# Exploring a nanobody interface on a DUF1376 domain-containing protein

The target is a DUF1376 domain-containing protein from Candidatus Liberibacter solanacearum, possibly one domain of it: MVNNRPWYKRYPADFISGVLELTLEQKGAYSIIIDLMYDRGGALPDNDKYIAGVCGCSIRKWRSIRIVLEKANKIFSKEGIFIIIALKKR

The binder is a nanobody, numbered sequentially along its chain, and this starting sequence is the first baseline: EVQLVESGGGVVQPGGSLRLSCVASRIGYILKIMAWYRQTPGNQRDWLATIFLGLPSNYADSVKGRFTVSRDNAKNTVYLQMNSLRPEDTALYYCRDVIHDYWGQGTLVTVSS

Computed backbone of the complex, before any changes:
């Protein structure tokens, strides 16, 4: 089914709890990549240039944020796609 | 449900080329985010490439520079162009709809003299 205006459920307590240890810019990027995944049909491409562009930051800045998100078990890359771990179980 | 159908496999000499195709069995089903895999007997499927709509494709390091994934939206077809083939590329090749997890039956590629 084609969806021109995708939406998804977000539980604020779960989201806030999950991002407490992140900096402001890391929280922002994480929130944007979740929205981007849904906007792009359910798969977030592992493409640093594209993600940095959508986040409004340099590729170097995005790569530093990516490392933190991976270490915090928020995302990982598999088969050319980022997997957002919290959404995988929902 | 939707079945994917791979084609274009065959026997080719080392250094040769083949182009694989992937289509959906259901008329009107639009291929969007698609991936290619291969499998040899007794091993797990290996990811090769993922093609997105309107964005650059991603490739496994093992095939980067030799394989190219592409799409023809008018034909609703995804392709895997395989160049500089080696005996270790011999495998059953699959396409996959990444979002819905639909798979084809595979098309066999054999690289031998």
């Amino acid at each position: 089914m084609v969806n021109n205006r995708p939406w998804y459920k977000r539980y604020p307590a779960d989201f806030i709890s999950g991002v407490l240890e992140l900096t402001l810019e890391q929280k922002g990027a994480y929130s944007i990549i979740i929205d981007l995944m849904y906007d792009r049909g359910g798969a977030l491409p592992d493409n640093d240039k594209y993600i940095a562009g959508v986040c409004g930051c340099s590729i170097r800045k995005w790569r530093s944020i990516r490392i933190v998100l991976e270490k915090a078990n928020k995302i990982f890359s598999k088969e050319g796609i980022f997997i957002i771990i919290a959404l995988k179980k929902r | 449900e939707v079945q994917l159908v791979e084609s274009g496999g065959g026997v080719v000499q080392p250094g040769g080329s083949l182009r694989l195709s992937c289509v959906a069995s259901r008329i009107g089903y639009i291929l969007k985010i698609m991936a290619w895999y291969r499998q040899t007997p007794g091993n797990q499927r290996d990811w090769l490439a993922t093609i997105f709509l309107g964005l650059p494709s991603n490739y496994a390091d093992s095939v980067k520079g030799r394989f190219t994934v592409s799409r023809d939206n008018a034909k609703n077809t995804v392709y895997l162009q395989m160049n500089s083939l080696r005996p270790e590329d011999t495998a059953l090749y699959y396409c996959r709809d990444v979002i819905h997890d639909y798979w084809g039956q595979g098309t066999l590629v054999t690289v031998s003299s």

Structures and outcomes alike are computed: each effect is a model's score for the predicted interface, and no experiment has confirmed any of them.

## L55->G/I99->E

What happens if L55 in CDR2 shrinks to glycine while I99 in CDR3 becomes a charged glutamate? The variant ranks lower, so the baseline stays. In the baseline, binder L55 packs against target P45 and Y50, and I99 against target G42 and A43. G55 keeps no steady contact, while E99 rests on target G41 instead. Binder P56 gains contact with P45, but N58 loses its hydrogen bond to the backbone of G80. Losing two nonpolar side chains probably weakens the packing, though the pair cannot be separated.

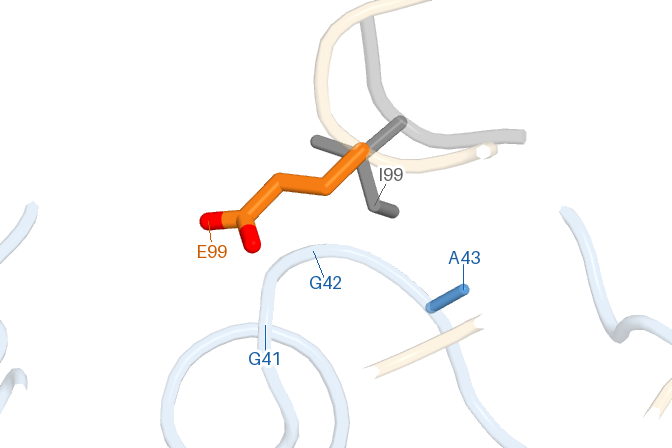
I99->E beside target G41, G42 and A43, with the old side chain gray, the new one orange and target residues blue. Each close-up shows one of several predicted models, with close polar atoms joined by dashes; some don't hold up in repeat predictions, and the text doesn't count them.

## G28->T/I30->P/L55->A

Can CDR2 manage with a smaller nonpolar residue at 55 if two CDR1 positions change as well? This variant is inferior by the score, and the baseline is kept. A55 still packs on target P45 and Y50, as L55 does. Positions 28 and 30 have no steady target contact before or after. The losses appear in CDR3, where V98 no longer packs on target I81 and I99 no longer reaches G42. Proline restricts the backbone, so I30->P may disturb the fit, but nothing here isolates it.

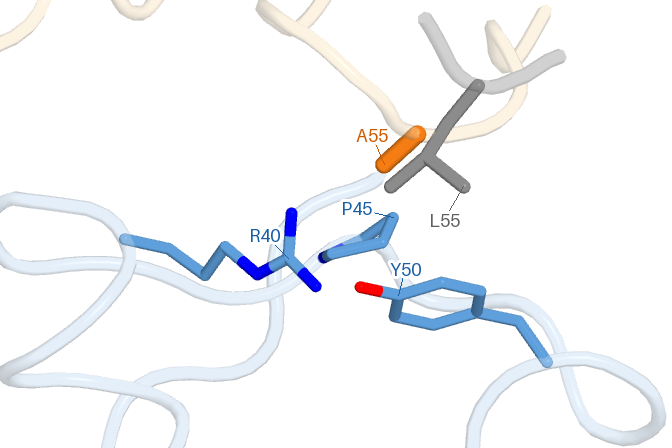
L55->A beside target R40, P45 and Y50.

## K32->R/V98->E

How does the interface take one positive charge swapped for another in CDR1, plus a new negative charge in CDR3? Affinity is expected to fall sharply, and the baseline does not move. K32 has no steady target contact there, whereas V98 packs on target I81. The variant has no reliable predicted pose, so its new contacts cannot be read. A plausible reason is that charged E98 suits nonpolar I81 poorly. K32->R preserves the charge, but its share of the drop is unknown.

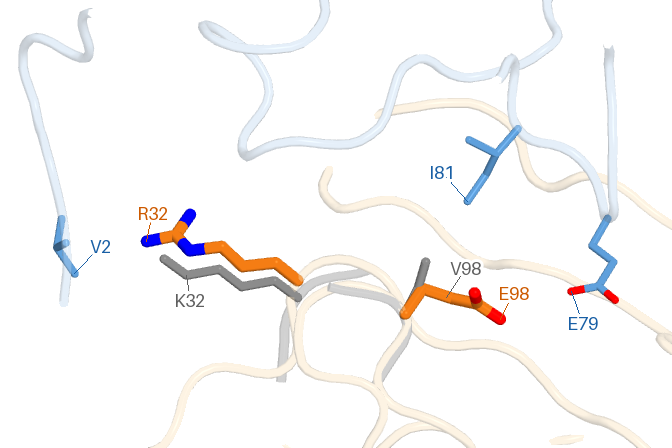
K32->R and V98->E, with the variant laid onto the earlier design's pose, near target V2, E79 and I81.

## G28->N/L55->A/H100->R

Does alanine at 55 fare differently in other company, here with asparagine at 28 in CDR1 and arginine at 100 in CDR3? The variant ranks level with the baseline, which therefore remains the starting design. A55 again packs on target P45 and Y50. Neither residue 28 nor residue 100 has a steady target contact, before or after. Alanine is small but nonpolar, which may be enough to preserve this patch. The three substitutions could still hide small effects that cancel.

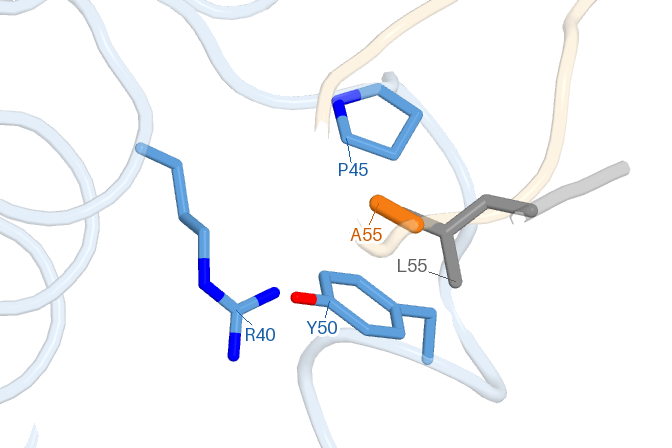
L55->A beside target R40, P45 and Y50.

## L55->V

What if position 55 is changed alone, from leucine to the slightly smaller, branched valine? By the score this variant is superior, and it becomes the new baseline. L55 packs on target P45 and Y50; V55 keeps both and adds N47. With only one substitution, the gain belongs to this position. Valine's compact nonpolar side chain probably fits the patch better than leucine's longer one.

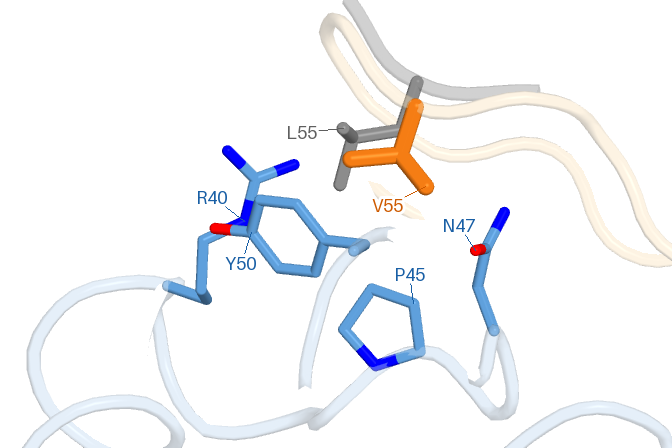
L55->V beside target R40, P45, N47 and Y50.

## I33->V/I99->V

Would trimming two more isoleucines to valine, one in CDR1 and one in CDR3, help or leave gaps? The variant ranks higher and is carried forward as the baseline. V33 still packs on target A43, as I33 does. V99 keeps its contact with target G42 but gives up A43, and binder T50 stops packing on I81. The listed contacts therefore shrink, and they do not explain the gain. Slightly smaller side chains may simply sit more comfortably here, but the two substitutions are not separated.

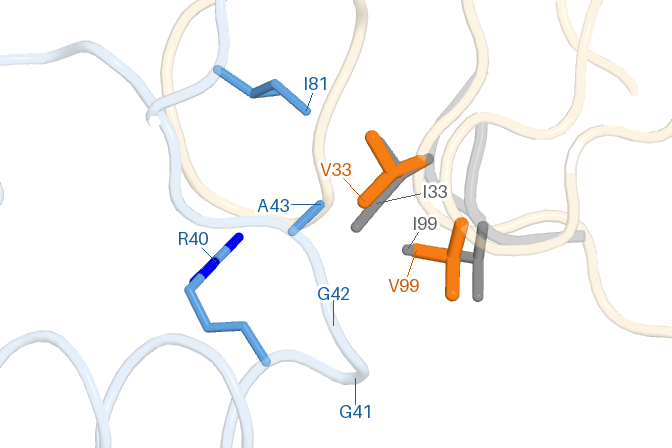
I99->V and I33->V beside target R40, G41, G42, A43 and I81.

## Y29->N

Does a large aromatic residue in CDR1 matter if it has no steady contact with the target? Replacing Y29 with asparagine leaves the ranking essentially unchanged, so the baseline stays. N29 also makes no steady contact. The one listed difference is elsewhere: binder V99 now packs on target G41 as well as G42. A residue that does not engage the target in either form can plausibly be exchanged at little cost.

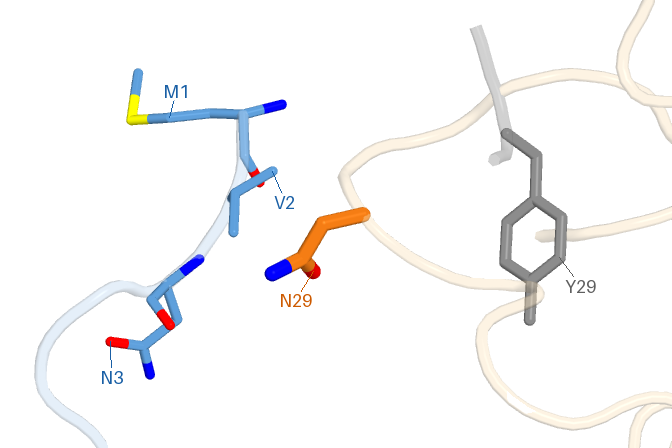
Y29->N near target M1, V2 and N3, with the old binder laid onto the new pose.

## N58->R

Target D46 is acidic, so could a positive charge at position 58 in CDR2 exploit it? This variant is expected to reduce affinity, and the baseline is retained. N58 hydrogen-bonds to the backbones of target D46 and G80 and packs on G80. R58 does form a salt bridge with D46, packs on D46 and G80, and keeps the bond to the D46 backbone. It loses the one to G80, however, and binder W47 loses its hydrogen bond to the backbone of E79. The new charge pairing probably does not repay those losses, perhaps because arginine is so much larger. V99 also gains contact with G41, which does not rescue the ranking.

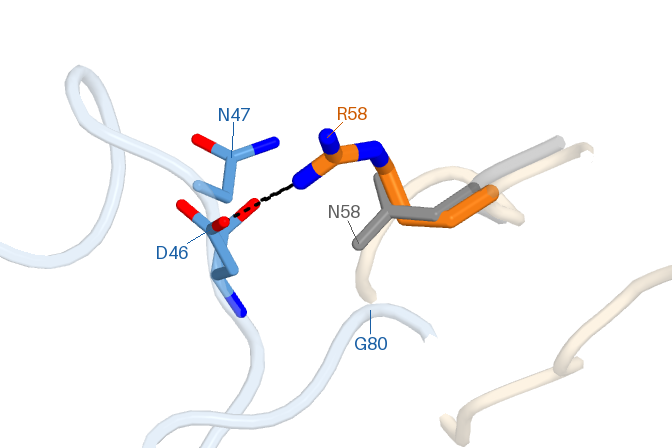
N58->R beside target D46, N47 and G80.

## L53->F/R96->L

What if CDR2 gains an aromatic ring at 53 while CDR3 gives up the positive charge at 96? The variant ranks far lower and is not kept. In the baseline, the backbone of L53 hydrogen-bonds to target R40, and R96 forms a salt bridge with target E79. No trustworthy pose is predicted for the variant, so what replaces these contacts is unknown. Uncharged L96 cannot form a salt bridge, which is a likely part of the cost, though L53->F may contribute too.

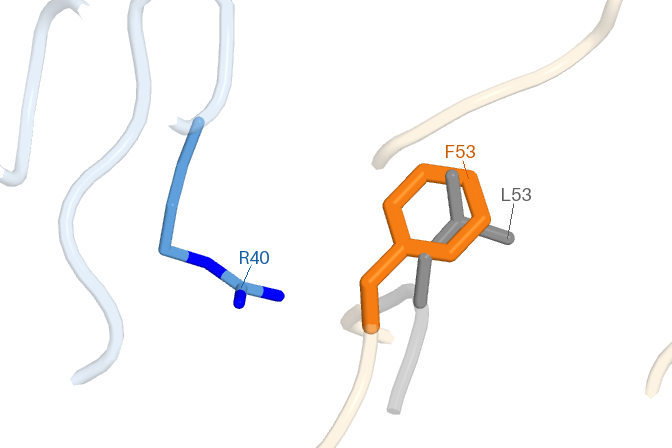
L53->F near target R40, with the variant laid onto the earlier design's pose.

## T50->N/L53->D/P56->N

Can three CDR2 positions turn more polar together without upsetting the interface? This one is inferior by the score, and the baseline holds. Yet the contacts look healthy. N50 keeps the hydrogen bond that T50 makes to the backbone of target E79, and adds packing on G80. The backbone of D53 still bonds to target R40, and N56 touches N47 as lightly as P56 does. These contacts do not explain the drop, nor do they show which substitution causes it.

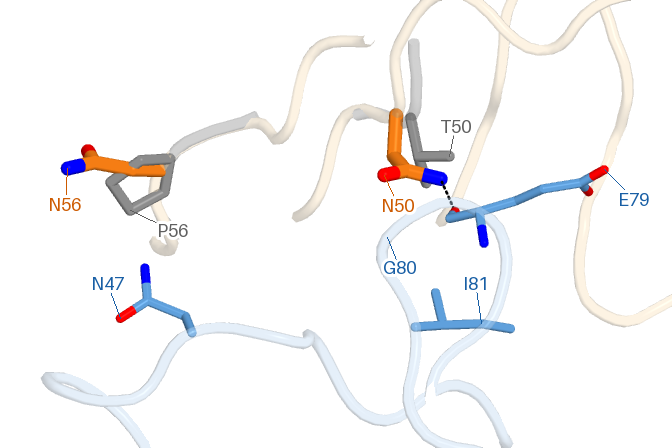
T50->N and P56->N beside target N47, E79, G80 and I81.

## V33->M/L53->E

Is a longer nonpolar side chain at 33 in CDR1 useful, when paired with an acid at 53 in CDR2? The variant ranks lower, leaving the baseline in place. M33 packs on target G41 as well as the A43 that V33 already covers, and binder V98 gains packing on I81. The backbone of E53 keeps its hydrogen bond to target R40. On paper nothing is lost, so the contacts leave the result unexplained. It does show that added contacts need not bring a better ranking.

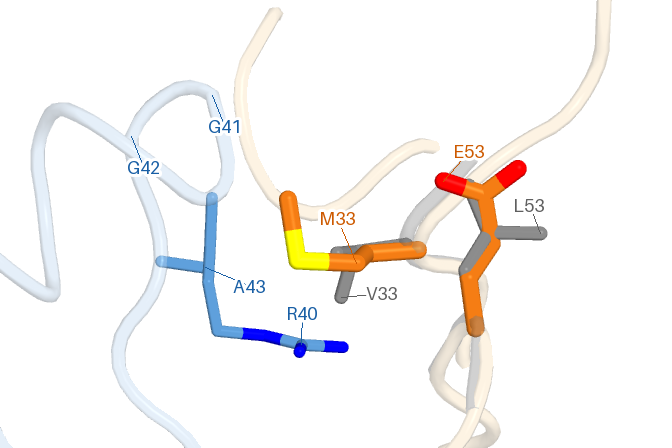
V33->M and L53->E beside target R40, G41, G42 and A43.

## T50->I/F52->I

What follows when CDR2 exchanges a polar threonine and an aromatic phenylalanine for two isoleucines? A large loss of affinity is predicted, and the baseline is unchanged. T50 hydrogen-bonds to the backbone of target E79, while F52 packs on target P45 and I81. The variant's pose is too uncertain for its contacts to be read. Isoleucine's side chain cannot hydrogen-bond, so losing T50's bond is one likely cost; the separate effect of removing the aromatic ring remains unknown.

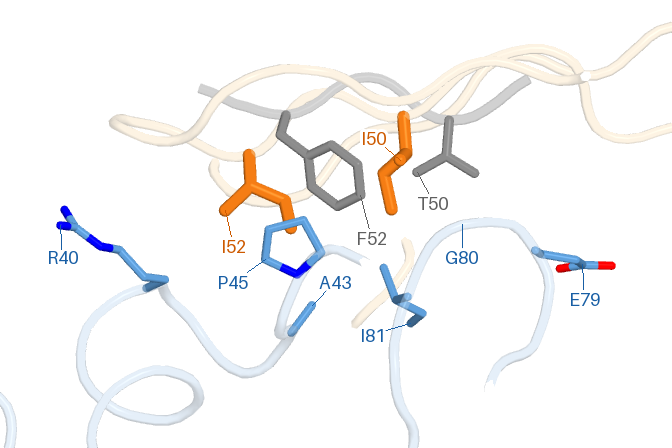
F52->I and T50->I beside target R40, A43, P45, E79, G80 and I81.

## V98->L/V99->I

Do slightly larger nonpolar residues at the two neighboring CDR3 positions change anything? Hardly: the variant ranks about even with the baseline, which stays. V98 only grazes target I81, whereas L98 packs on it properly. I99 packs on target G41, where V99 packs on G42. All four side chains are nonpolar and similar in size, which may be why the exchange is tolerated, although opposing effects could also cancel.

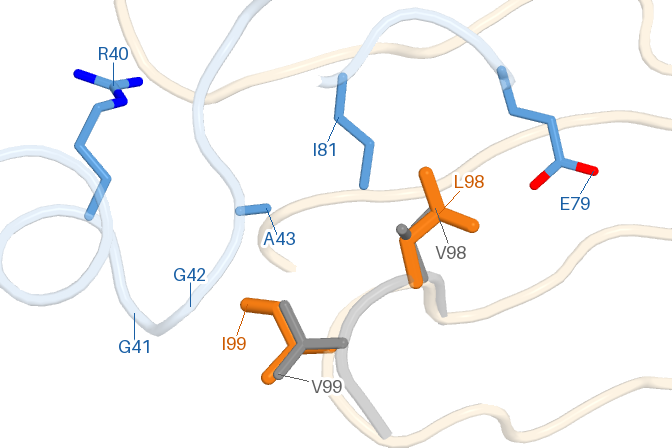
V99->I and V98->L beside target R40, G41, G42, A43, E79 and I81.

## V55->L/N58->T/V98->W

Suppose leucine returns at 55, threonine replaces asparagine at 58, and a bulky tryptophan enters CDR3 at 98. Does the wider reach pay? The variant ranks far lower, and the baseline survives. L55 packs on target R40, P45 and Y50 but loses N47. T58 packs on P45, D46 and G80, keeping a hydrogen bond to the G80 backbone but not the one to D46. W98 covers A43, I81 and I83. Binder T50 gains I81, and F52 gains A43 and L44. The whole pose shifts, however, and the L53 backbone loses its bond to R40. Tryptophan's bulk may force that shift, but the three substitutions cannot be untangled.

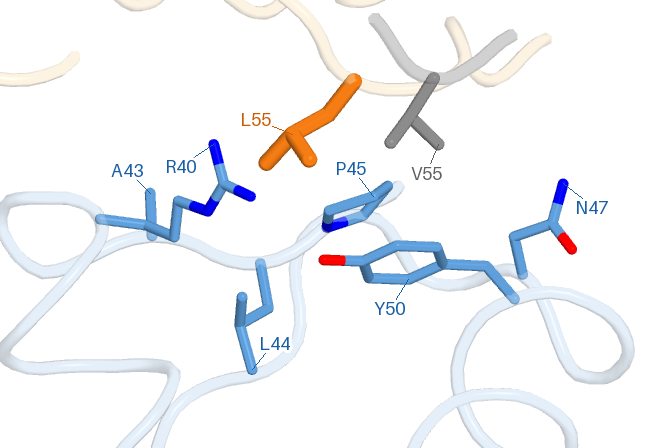
V55->L beside target R40, A43, L44, P45, N47 and Y50.

## Y29->N/K32->N/H100->R

Could CDR1 do more with asparagines at 29 and 32, alongside arginine at 100 in CDR3? This variant is expected to enhance affinity, and it becomes the new baseline. Residues 29 and 100 have no steady target contact before or after. The visible change is at 32: K32 makes no steady contact, while the side chain of N32 hydrogen-bonds to the backbone of target R40. That new polar contact is the likeliest source of the gain, though K32->N is not tested alone.

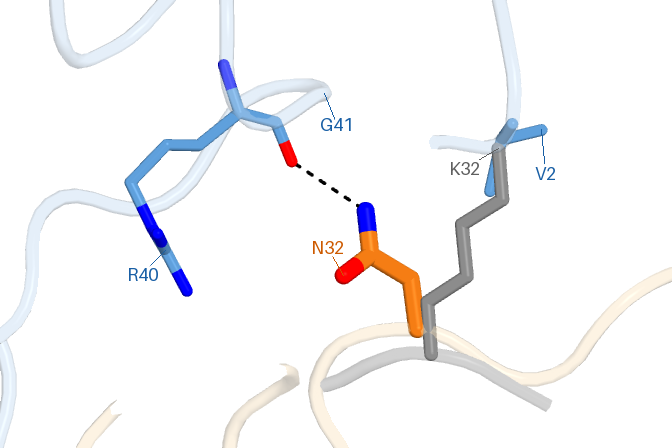
K32->N beside target V2, R40 and G41.

## N32->K/V33->I

What if both neighboring CDR1 positions return to their starting residues? The variant ranks lower, and the baseline is kept. K32 loses the hydrogen bond that N32 makes to the backbone of target R40, while I33 packs on target A43 just as V33 does. The missing bond offers a reasonable explanation, but the extra bulk of isoleucine could also play a part.

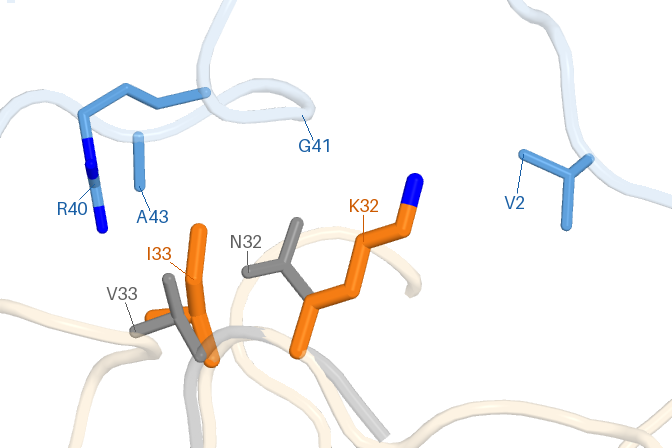
V33->I and N32->K beside target V2, R40, G41 and A43.

## The overall best

The best design is the Y29->N/K32->N/H100->R variant, which also carries V33, V55 and V99 from earlier steps. It ranks far higher than the starting design, and its predicted interface is confident: EVQLVESGGGVVQPGGSLRLSCVASRIGNILNVMAWYRQTPGNQRDWLATIFLGVPSNYADSVKGRFTVSRDNAKNTVYLQMNSLRPEDTALYYCRDVVRDYWGQGTLVTVSS

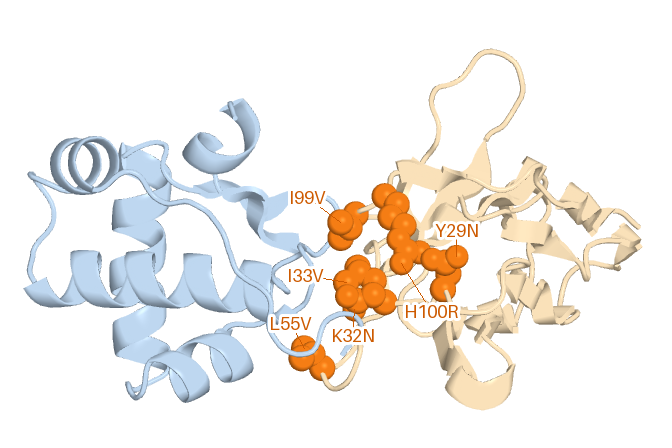
The whole final complex, with the target pale blue, the binder pale orange and the side chains that differ from the start shown as orange spheres.

## What this target wants from a binder

The predictions favor compact nonpolar side chains against the target's G41–A43 loop and its P45/Y50 patch. Valine at binder position 55 has the clearest support, since it wins alone; alanine there can hold level. Valines at 33 and 99 arrive together in a better-ranked variant, so their separate merits are unknown, and isoleucine at 99 is tolerated alongside L98. At 98, valine or leucine suits target I81, while variants bringing in glutamate or tryptophan fall far behind, always with other substitutions.

Around this core, the predictions favor well-placed polar contacts. N58 bonds to the backbones of D46 and G80, and arginine there is worse even with a new salt bridge. R96 pairs its positive charge with E79, and T50 bonds to that residue's backbone; both are best kept, though their replacements were only tried in combination. The same caution applies to F52, an aromatic residue packed on P45 and I81. The framework residues Y37 and W47 also engage E79 and were never varied. N32 is favored for its bond to the R40 backbone.

Position 53 meets R40 through its backbone, yet every variant altering its side chain ranks lower, always in company, so leucine is the cautious choice. Position 29 appears free to change. Above all, the predictions advise against judging a variant by its number of contacts: bulk or charge can add some and still lower the ranking.